# Editing a nanobody against a Pam3 gp18 domain protein

The target is the cyanophage baseplate Pam3 plug gp18 domain-containing protein from Burkholderiales.

Target sequence: MIVIPVIDANDSLTEVELEGRIYFFQLSWNSEAELWTLSIENAYNEVIVAGIGLVPDTPLLARYRHLAVPPGELAALAPDRRNSISREALPAGQVALVYVESAEIADGTV

Starting nanobody, numbered sequentially along the chain: DVQLVESGGGLVQPGGSLRLSCAASGFTFSNYIMGWFRQAPGKEREFIGAISRTGSSTFYAVSVKGRFTISRDNSKNTLYLQMNSLRPEDTAVYYCAAYKIILSEGTMETYWGQGTLVTVSS

Co-folded model of the target and the binder:
């Protein structure tokens, strides 16, 4: 289990190593939609998936398994609050963006 | 009925230590990622750390890393938080949380405890 680092910026690109592979995570704040979005790139900066909306307590990669996404799962672990993640909550550490390795997801449970 | 019950809170002097427990019932504890959150007076609730289902992997917020240790005993259905080198700014209500990802439904089960108060004061 790995927590994804979040920079206090409206747009950021972060290199992460997940299960032996390098990915780039682009986090973007959409002020009109009031929503954080995640785009994932491979080690060559080619887009794998774009515009995943970050919602609390939801498996973020589940519907993208047909793409070359990391084999584990991403979730935003949030306080028991609203159904959204504010601009400040993610970089302030009130919400943790967590990657769960594929070995911990065996048998369809995590 | 699902329950998470925190205990072990109390008054402690700066530099002291305290061990919190979170007793779980009503669900299969070993299937859940466990986390600790805290809420200081007048502040938003914040993430402190988390532990994987088996306990093989832990993560800590920068503010507590090196001072706090999360562990779990799946045979006792209990999550622990060992807090060392406590400071007045650690004064908060501490909450445990349980998370389970259900891939077949594209959902996540989340449960919260009621909290235990830790006061760090001379």
């Amino acid at each position: 289990m790995i927590v994804i680092p979040v920079i206090d910026a409206n747009d950021s690109l972060t290199e992460v190593e997940l299960e032996g592979r390098i990915y780039f995570f682009q986090l973007s704040w959409n002020s009109e939609a009031e929503l954080w979005t995640l785009s994932i790139e491979n080690a060559y900066n080619e887009v794998i998936v774009a515009g995943i909306g970050l919602v609390p307590d939801t498996p973020l990669l589940a519907r993208y398994r047909h793409l070359a996404v990391p084999p584990g799962e991403l979730a935003a672990l949030a306080p028991d609050r609203r159904n959204s993640i504010s601009r400040e909550a993610l970089p302030a550490g009130q919400v943790a963006l967590v990657y769960v390795e594929s070995a911990e997801i065996a048998d369809g449970t995590v | 009925d699902v329950q998470l019950v925190e205990s072990g809170g109390g008054l402690v002097q700066p530099g002291g230590s305290l061990r919190l427990s979170c007793a779980a019932s009503g669900f299969t504890f070993s299937n859940y990622i466990m986390g600790w959150f805290r809420q200081a007076p007048g502040k938003e609730r914040e993430f402190i750390g988390a532990i994987s289902r088996t306990g093989s992997s832990t993560f800590y917020a920068v503010s507590v890393k090196g001072r706090f240790t999360i562990s779990r005993d799946n045979s006792k259905n209990t999550l622990y938080l060992q807090m060392n080198s406590l400071r007045p700014e650690d004064t908060a209500v501490y909450y445990c949380a349980a998370y389970k990802i259900i891939l077949s439904e594209g959902t996540m089960e989340t449960y919260w405890g009621q909290g235990t108060l830790v006061t760090v004061s001379s």

All structures and binding outcomes here are computational predictions, and none has been measured.

## Round 1: What does I33Y do?

The binder's I33, in CDR1, rests against target V100. Tyrosine puts an aromatic ring there.

Result: The edit is predicted to weaken binding sharply, so the starting design remains the incumbent. Y33 keeps V100, reaches target M1 and hydrogen-bonds to the target's E104 backbone, while binder S57 stops packing against M1. The ring may crowd this patch despite adding contacts.

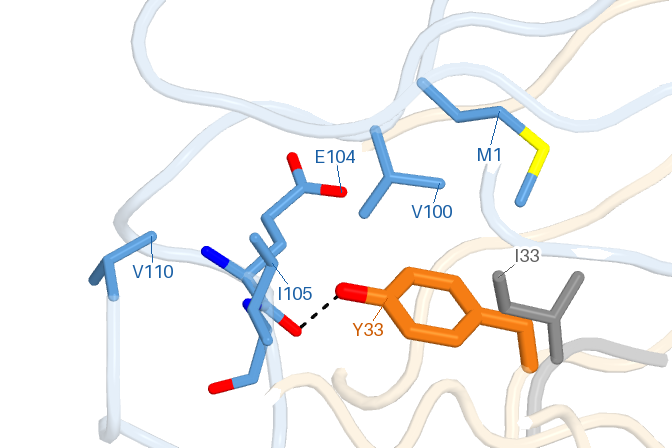
I33Y, with the old side chain gray, the new one orange, and target M1, V100 and E104 blue. Each close-up shows one of several predicted models, with close polar atoms joined by dashes; the text goes by what most predictions agree on, which may be fewer bonds.

## Round 2: How does N31E fare?

N31 in CDR1 only grazes target V110. Glutamate adds length and negative charge.

Result: The change is predicted to be neutral, and the incumbent stays. E31 merely brushes target A106, probably too peripheral a contact to matter.

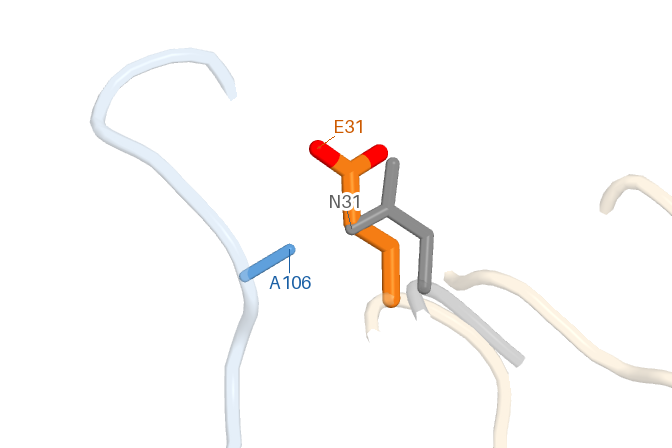
N31E beside target A106.

## Round 3: What happens with I101H?

In CDR3, I101 lies against target P59, E73 and V110, sharing a backbone hydrogen bond with V110.

Result: Histidine is predicted to be highly damaging and is dropped. No reliable bound arrangement emerges. A polar ring may be a poor substitute for isoleucine's nonpolar packing.

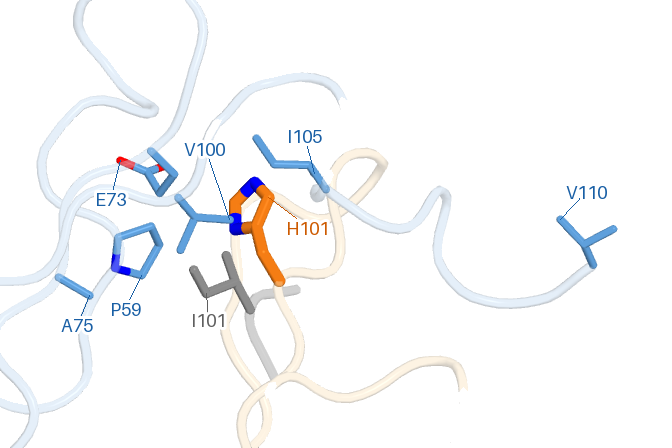
I101H among target P59, E73, V100 and V110.

## Round 4: What does Y99Q change?

The CDR3 residue Y99 leans on target L77. Glutamine replaces its ring with a flexible amide.

Result: This edit is computed to be strongly unfavorable and is discarded. The nanobody cannot be placed with confidence, perhaps because the target's leucine needs a broad nonpolar partner.

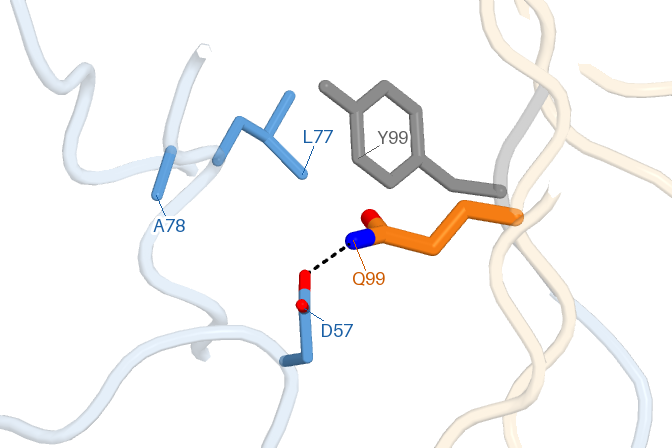
Y99Q with target D57, L77 and A78.

## Round 5: How about Y99V?

Here the same tyrosine, which contacts target L77, becomes a small hydrophobic residue.

Result: Valine is predicted to diminish binding, so tyrosine stays. V99 makes no lasting target contact, and binder F37 loses target A78. Hydrophobicity alone seems insufficient without the ring's reach.

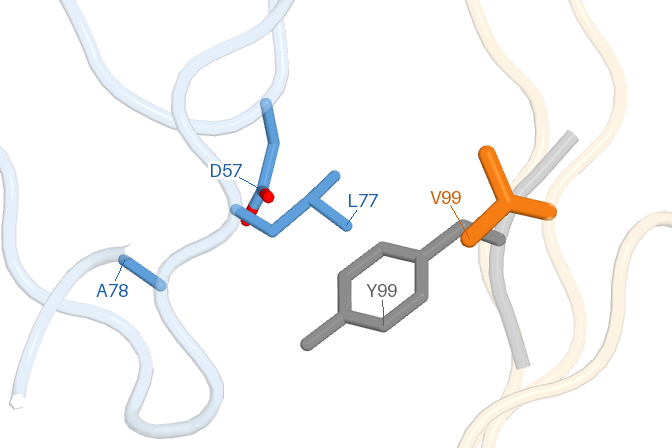
Y99V with target D57, L77 and A78.

## Round 6: What comes of I51Y/R53K/Y99L/T110E?

In CDR2, I51 skims target M1, while R53 contacts target V110 and hydrogen-bonds to the E104 backbone. In CDR3, Y99 meets target L77 and T110 hydrogen-bonds to target D57.

Result: The set is predicted to be severely deleterious, leaving the incumbent in place. There is no dependable model of the complex. Losing the Y99 ring or placing glutamate near acidic D57 could contribute, but neither is isolated.

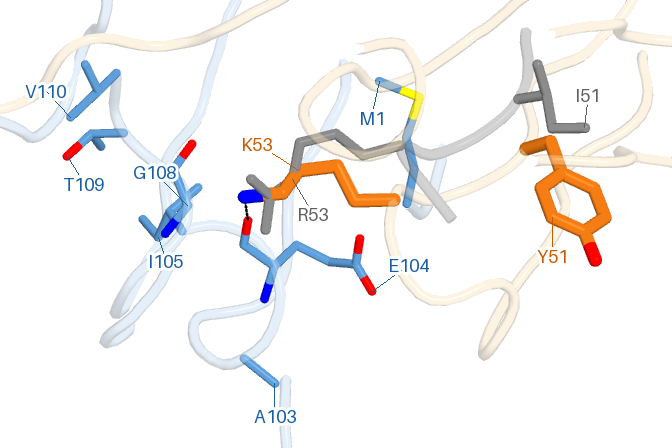
R53K and I51Y with target M1, E104 and V110.

## Round 7: What is the effect of T54S?

T54 in CDR2 has no consistent target contact. Serine removes a methyl group.

Result: The swap is predicted to be tolerated, without displacing the incumbent. S54 only grazes target E104, suggesting the methyl contributes little.

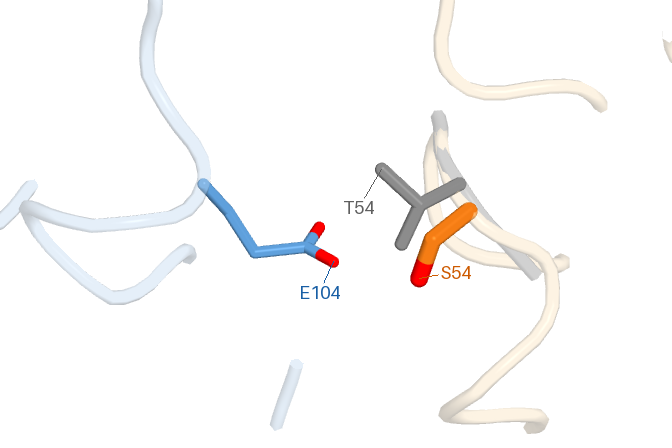
T54S near target E104.

## Round 8: How does I33L/T54S/K100G/S104D compare?

Binder I33 touches target V100, and binder K100 touches target T109. The binder's T54 and S104 have no regular partners.

Result: Predicted binding is essentially unchanged, and the edits are not kept. L33 shifts to target M1, S54 hydrogen-bonds to target E104, G100 loses contact and D104 brushes target G108. Gains and losses may cancel, or each may be minor.

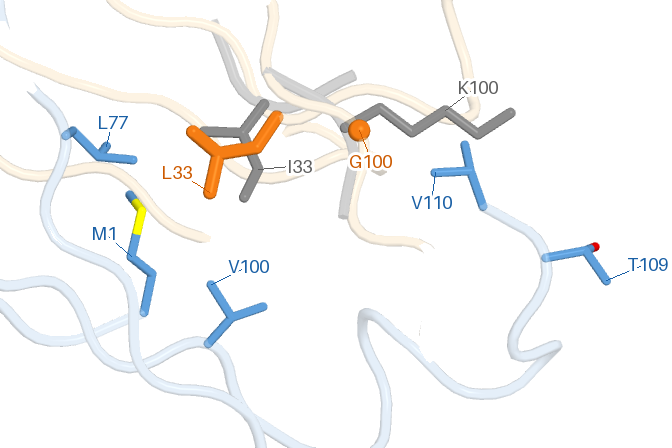
I33L and K100G with target M1, V100 and T109.

## Round 9: What does I33W/S52Y/F59L/I101R do?

Binder I33 meets target V100, and S52 in CDR2 skims target M1 and E104. Binder F59 rests on target V3, and binder I101 on target P59, E73 and V110.

Result: Together these edits are predicted to weaken binding greatly and are rejected. No convincing complex forms in the model. A large ring at 33 and a polar residue at 101 echo rounds 1 and 3, though any of the edits could contribute.

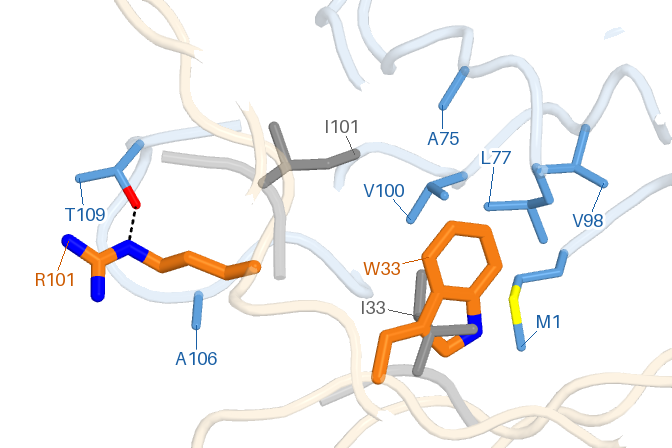
I101R and I33W with target M1, A75, L77 and V100.

## Round 10: Where does T107S lead?

T107 in CDR3 lightly touches target P59. Serine keeps its hydroxyl on a smaller side chain.

Result: The edit is computed to be neutral and is not adopted. S107 makes the same glancing contact, so the methyl appears dispensable.

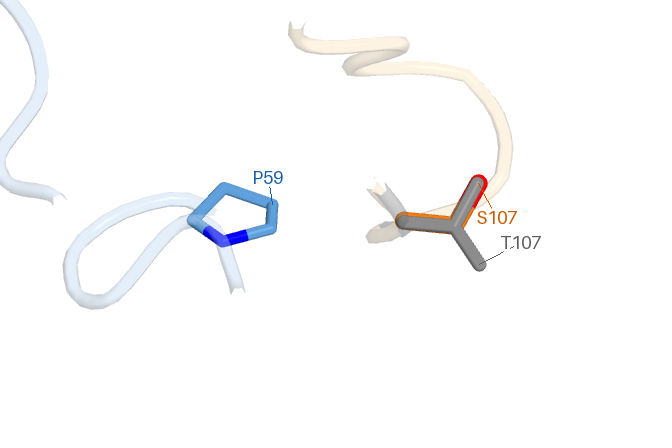
T107S beside target P59.

## Round 11: What happens with S57I/F59H/T107Y/M108W?

In CDR2, S57 hydrogen-bonds to the target's M1 backbone and F59 covers target V3. In CDR3, T107 grazes target P59 and M108 lies against target D57 and A75.

Result: The combination is computed to be very unfavorable, and the incumbent holds. Its placement is too uncertain to interpret. Losing the serine hydroxyl and overfilling the CDR3 contact are both plausible causes.

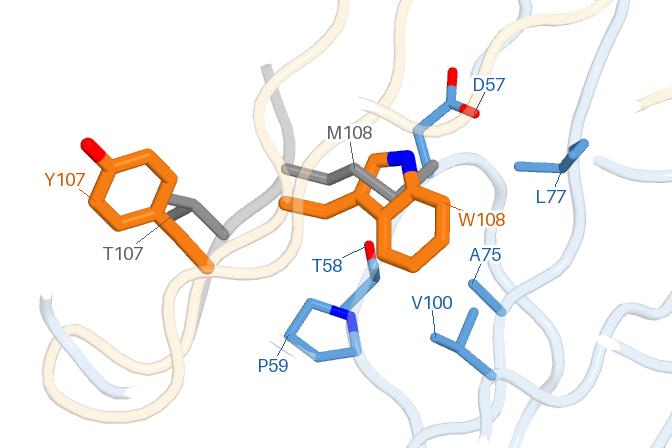
M108W and T107Y with target D57, T58, P59 and A75.

## Round 12: What does G106T bring?

G106 in CDR3 sits at the edge of contact with target T58 and P59. Threonine adds a short, branched side chain.

Result: Threonine is predicted to be tolerated, with no gain to carry forward. It brushes those residues and target A62, suggesting there is room for a side chain here.

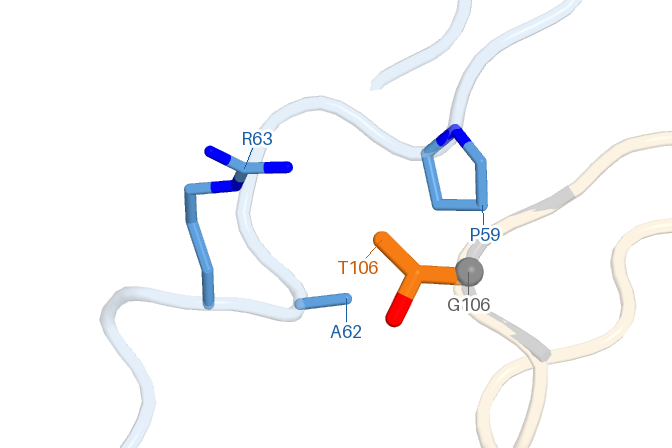
G106T near target P59, A62 and R63.

## Round 13: How does R53Q fare?

Binder R53 lies against target E104 and V110 and hydrogen-bonds to the E104 backbone. Glutamine is shorter and uncharged.

Result: R53Q is predicted to strengthen binding and gives a new incumbent. Q53 keeps the hydrogen bond while shedding the packing. Elsewhere, binder I33 gains target M1, binder F59 gains target V98, and framework R45 hydrogen-bonds to the target's P79 backbone. The smaller residue may let the nanobody settle closer.

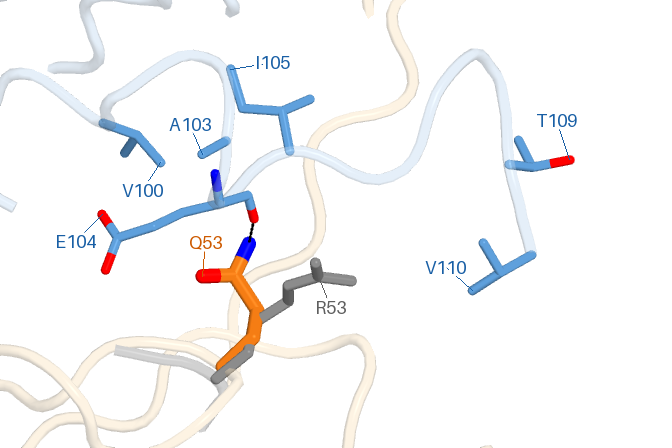
R53Q with target A103, E104 and V110.

## Round 14: What comes of I51L/S52D/S56G/Y99R?

In this incumbent, I51 skims target M1, while binder S52 and S56 hydrogen-bond to target E104. Binder Y99 contacts target D57 and L77 and hydrogen-bonds to the A78 backbone.

Result: The group is predicted to diminish binding drastically and is set aside. It yields no trustworthy bound structure. Aspartate could repel E104, glycine removes a hydrogen-bonding hydroxyl, and the Y99 ring is lost again, but these effects cannot be separated.

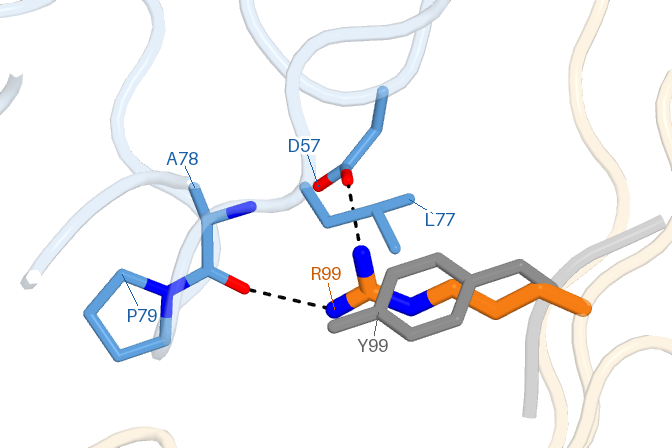
Y99R with target D57, L77, A78 and P79.

## Round 15: What does S52T/S57R/F59L/G106D change?

Binder S52 hydrogen-bonds to target E104, and binder S57 to the target's M1 backbone. The binder's F59 spans target M1, V3, A96 and V98, while its G106 grazes target T58 and P59.

Result: These edits are predicted to be deleterious and are not retained. T52 keeps its hydrogen bond and D106 forms a salt bridge with target R63. However, R57 loses the bond to M1, L59 picks up target I2 but loses V3 and A96, and binder I101 and L103 shed packing contacts. The losses apparently outweigh the new charge pair.

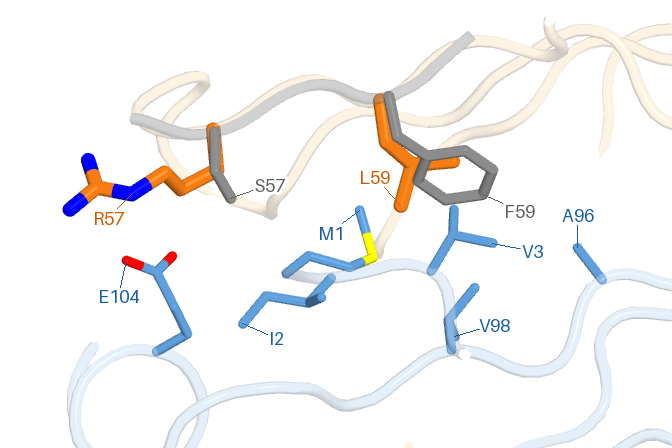
F59L and S57R with target M1, I2, V3, A96 and V98.

## Round 16: What is the effect of L103E?

L103 in CDR3 sits against target E73 and I105. Glutamate makes this hydrophobic position acidic.

Result: The edit is predicted to boost binding and joins R53Q in the incumbent. E103 retains both contacts, reaches target A62, forms a salt bridge with target R65 and hydrogen-bonds through its backbone to target D107. Pairing with R65 probably more than offsets the nearby negative charge of E73.

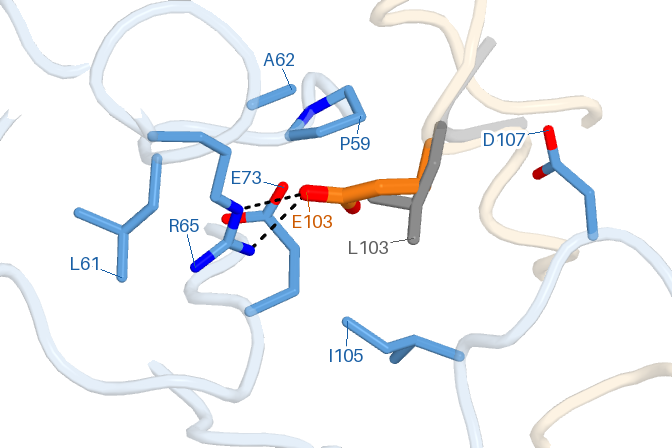
L103E among target A62, R65, E73, I105 and D107.

## Round 17: How does N31K/K100R/G106Y/M108L compare?

Binder N31 now hydrogen-bonds to the backbone of target T109 and V110, while binder K100 has no stable partner. In CDR3, G106 skims target T58, P59 and A62, and M108 contacts target D57, T58, P59 and A75.

Result: The set is predicted to be advantageous and enters the incumbent. Y106 lies against target A62 and R63, its backbone hydrogen-bonding to T58. L108 keeps D57, T58 and A75 and adds a backbone hydrogen bond with D57. Neither K31 nor R100 holds a target contact, so a better fit around 106 and 108 is a plausible explanation, although no edit is tested alone.

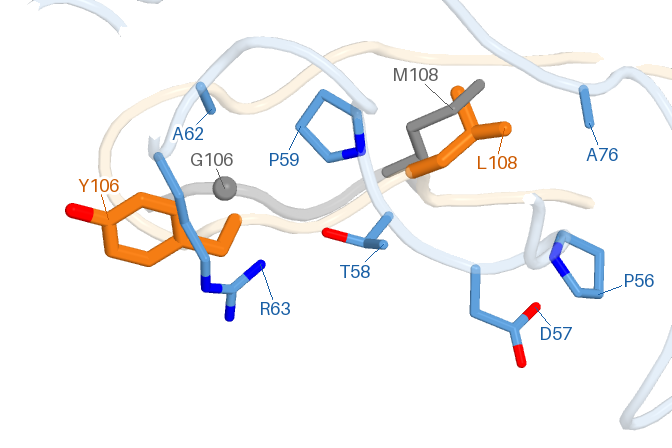
M108L and G106Y with target D57, T58, A62 and R63.

## What does this target want from a binder?

The best design carries N31K/R53Q/K100R/L103E/G106Y/M108L and is predicted to bind much more strongly than the starting nanobody.

Final sequence: DVQLVESGGGLVQPGGSLRLSCAASGFTFSKYIMGWFRQAPGKEREFIGAISQTGSSTFYAVSVKGRFTISRDNSKNTLYLQMNSLRPEDTAVYYCAAYRIIESEYTLETYWGQGTLVTVSS

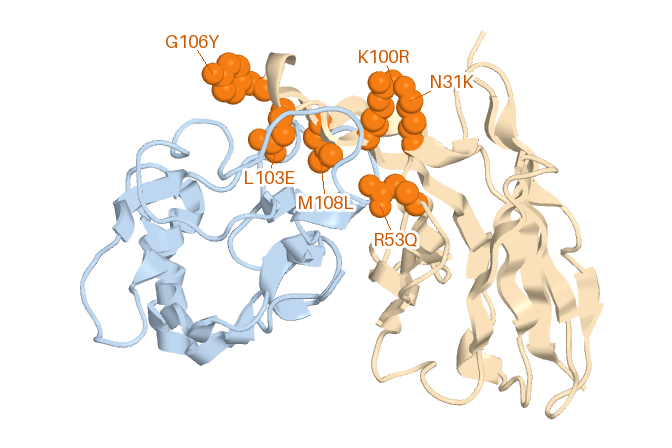
The final complex, with the target pale blue, the binder pale orange and side chains that differ from the start as orange spheres.

In CDR3, the predictions favor tyrosine at 99 against target L77 and nonpolar isoleucine at 101 against target E73 and V100. They also favor glutamate at 103, within reach of target R65. Aromatic Y106 and aliphatic L108 fit along the target's D57 to R63 stretch, though their support comes from a combined edit.

In CDR1 and CDR2, the predictions favor a medium aliphatic residue at 33, glutamine over arginine at 53, and small hydroxyl residues facing target M1 and E104. Binder F59 covers target V3, but is never edited alone. The unedited framework also carries the modelled interface: F37, R45 and W112 gather around target P79, and F47 rests on target V3 and A96.

The changes to avoid, by these predictions, are a bulky ring at binder position 33, loss of the ring at 99 and a polar replacement at 101. Conservative swaps at the rim make little computed difference, and a new salt bridge looks most useful when the surrounding packing survives.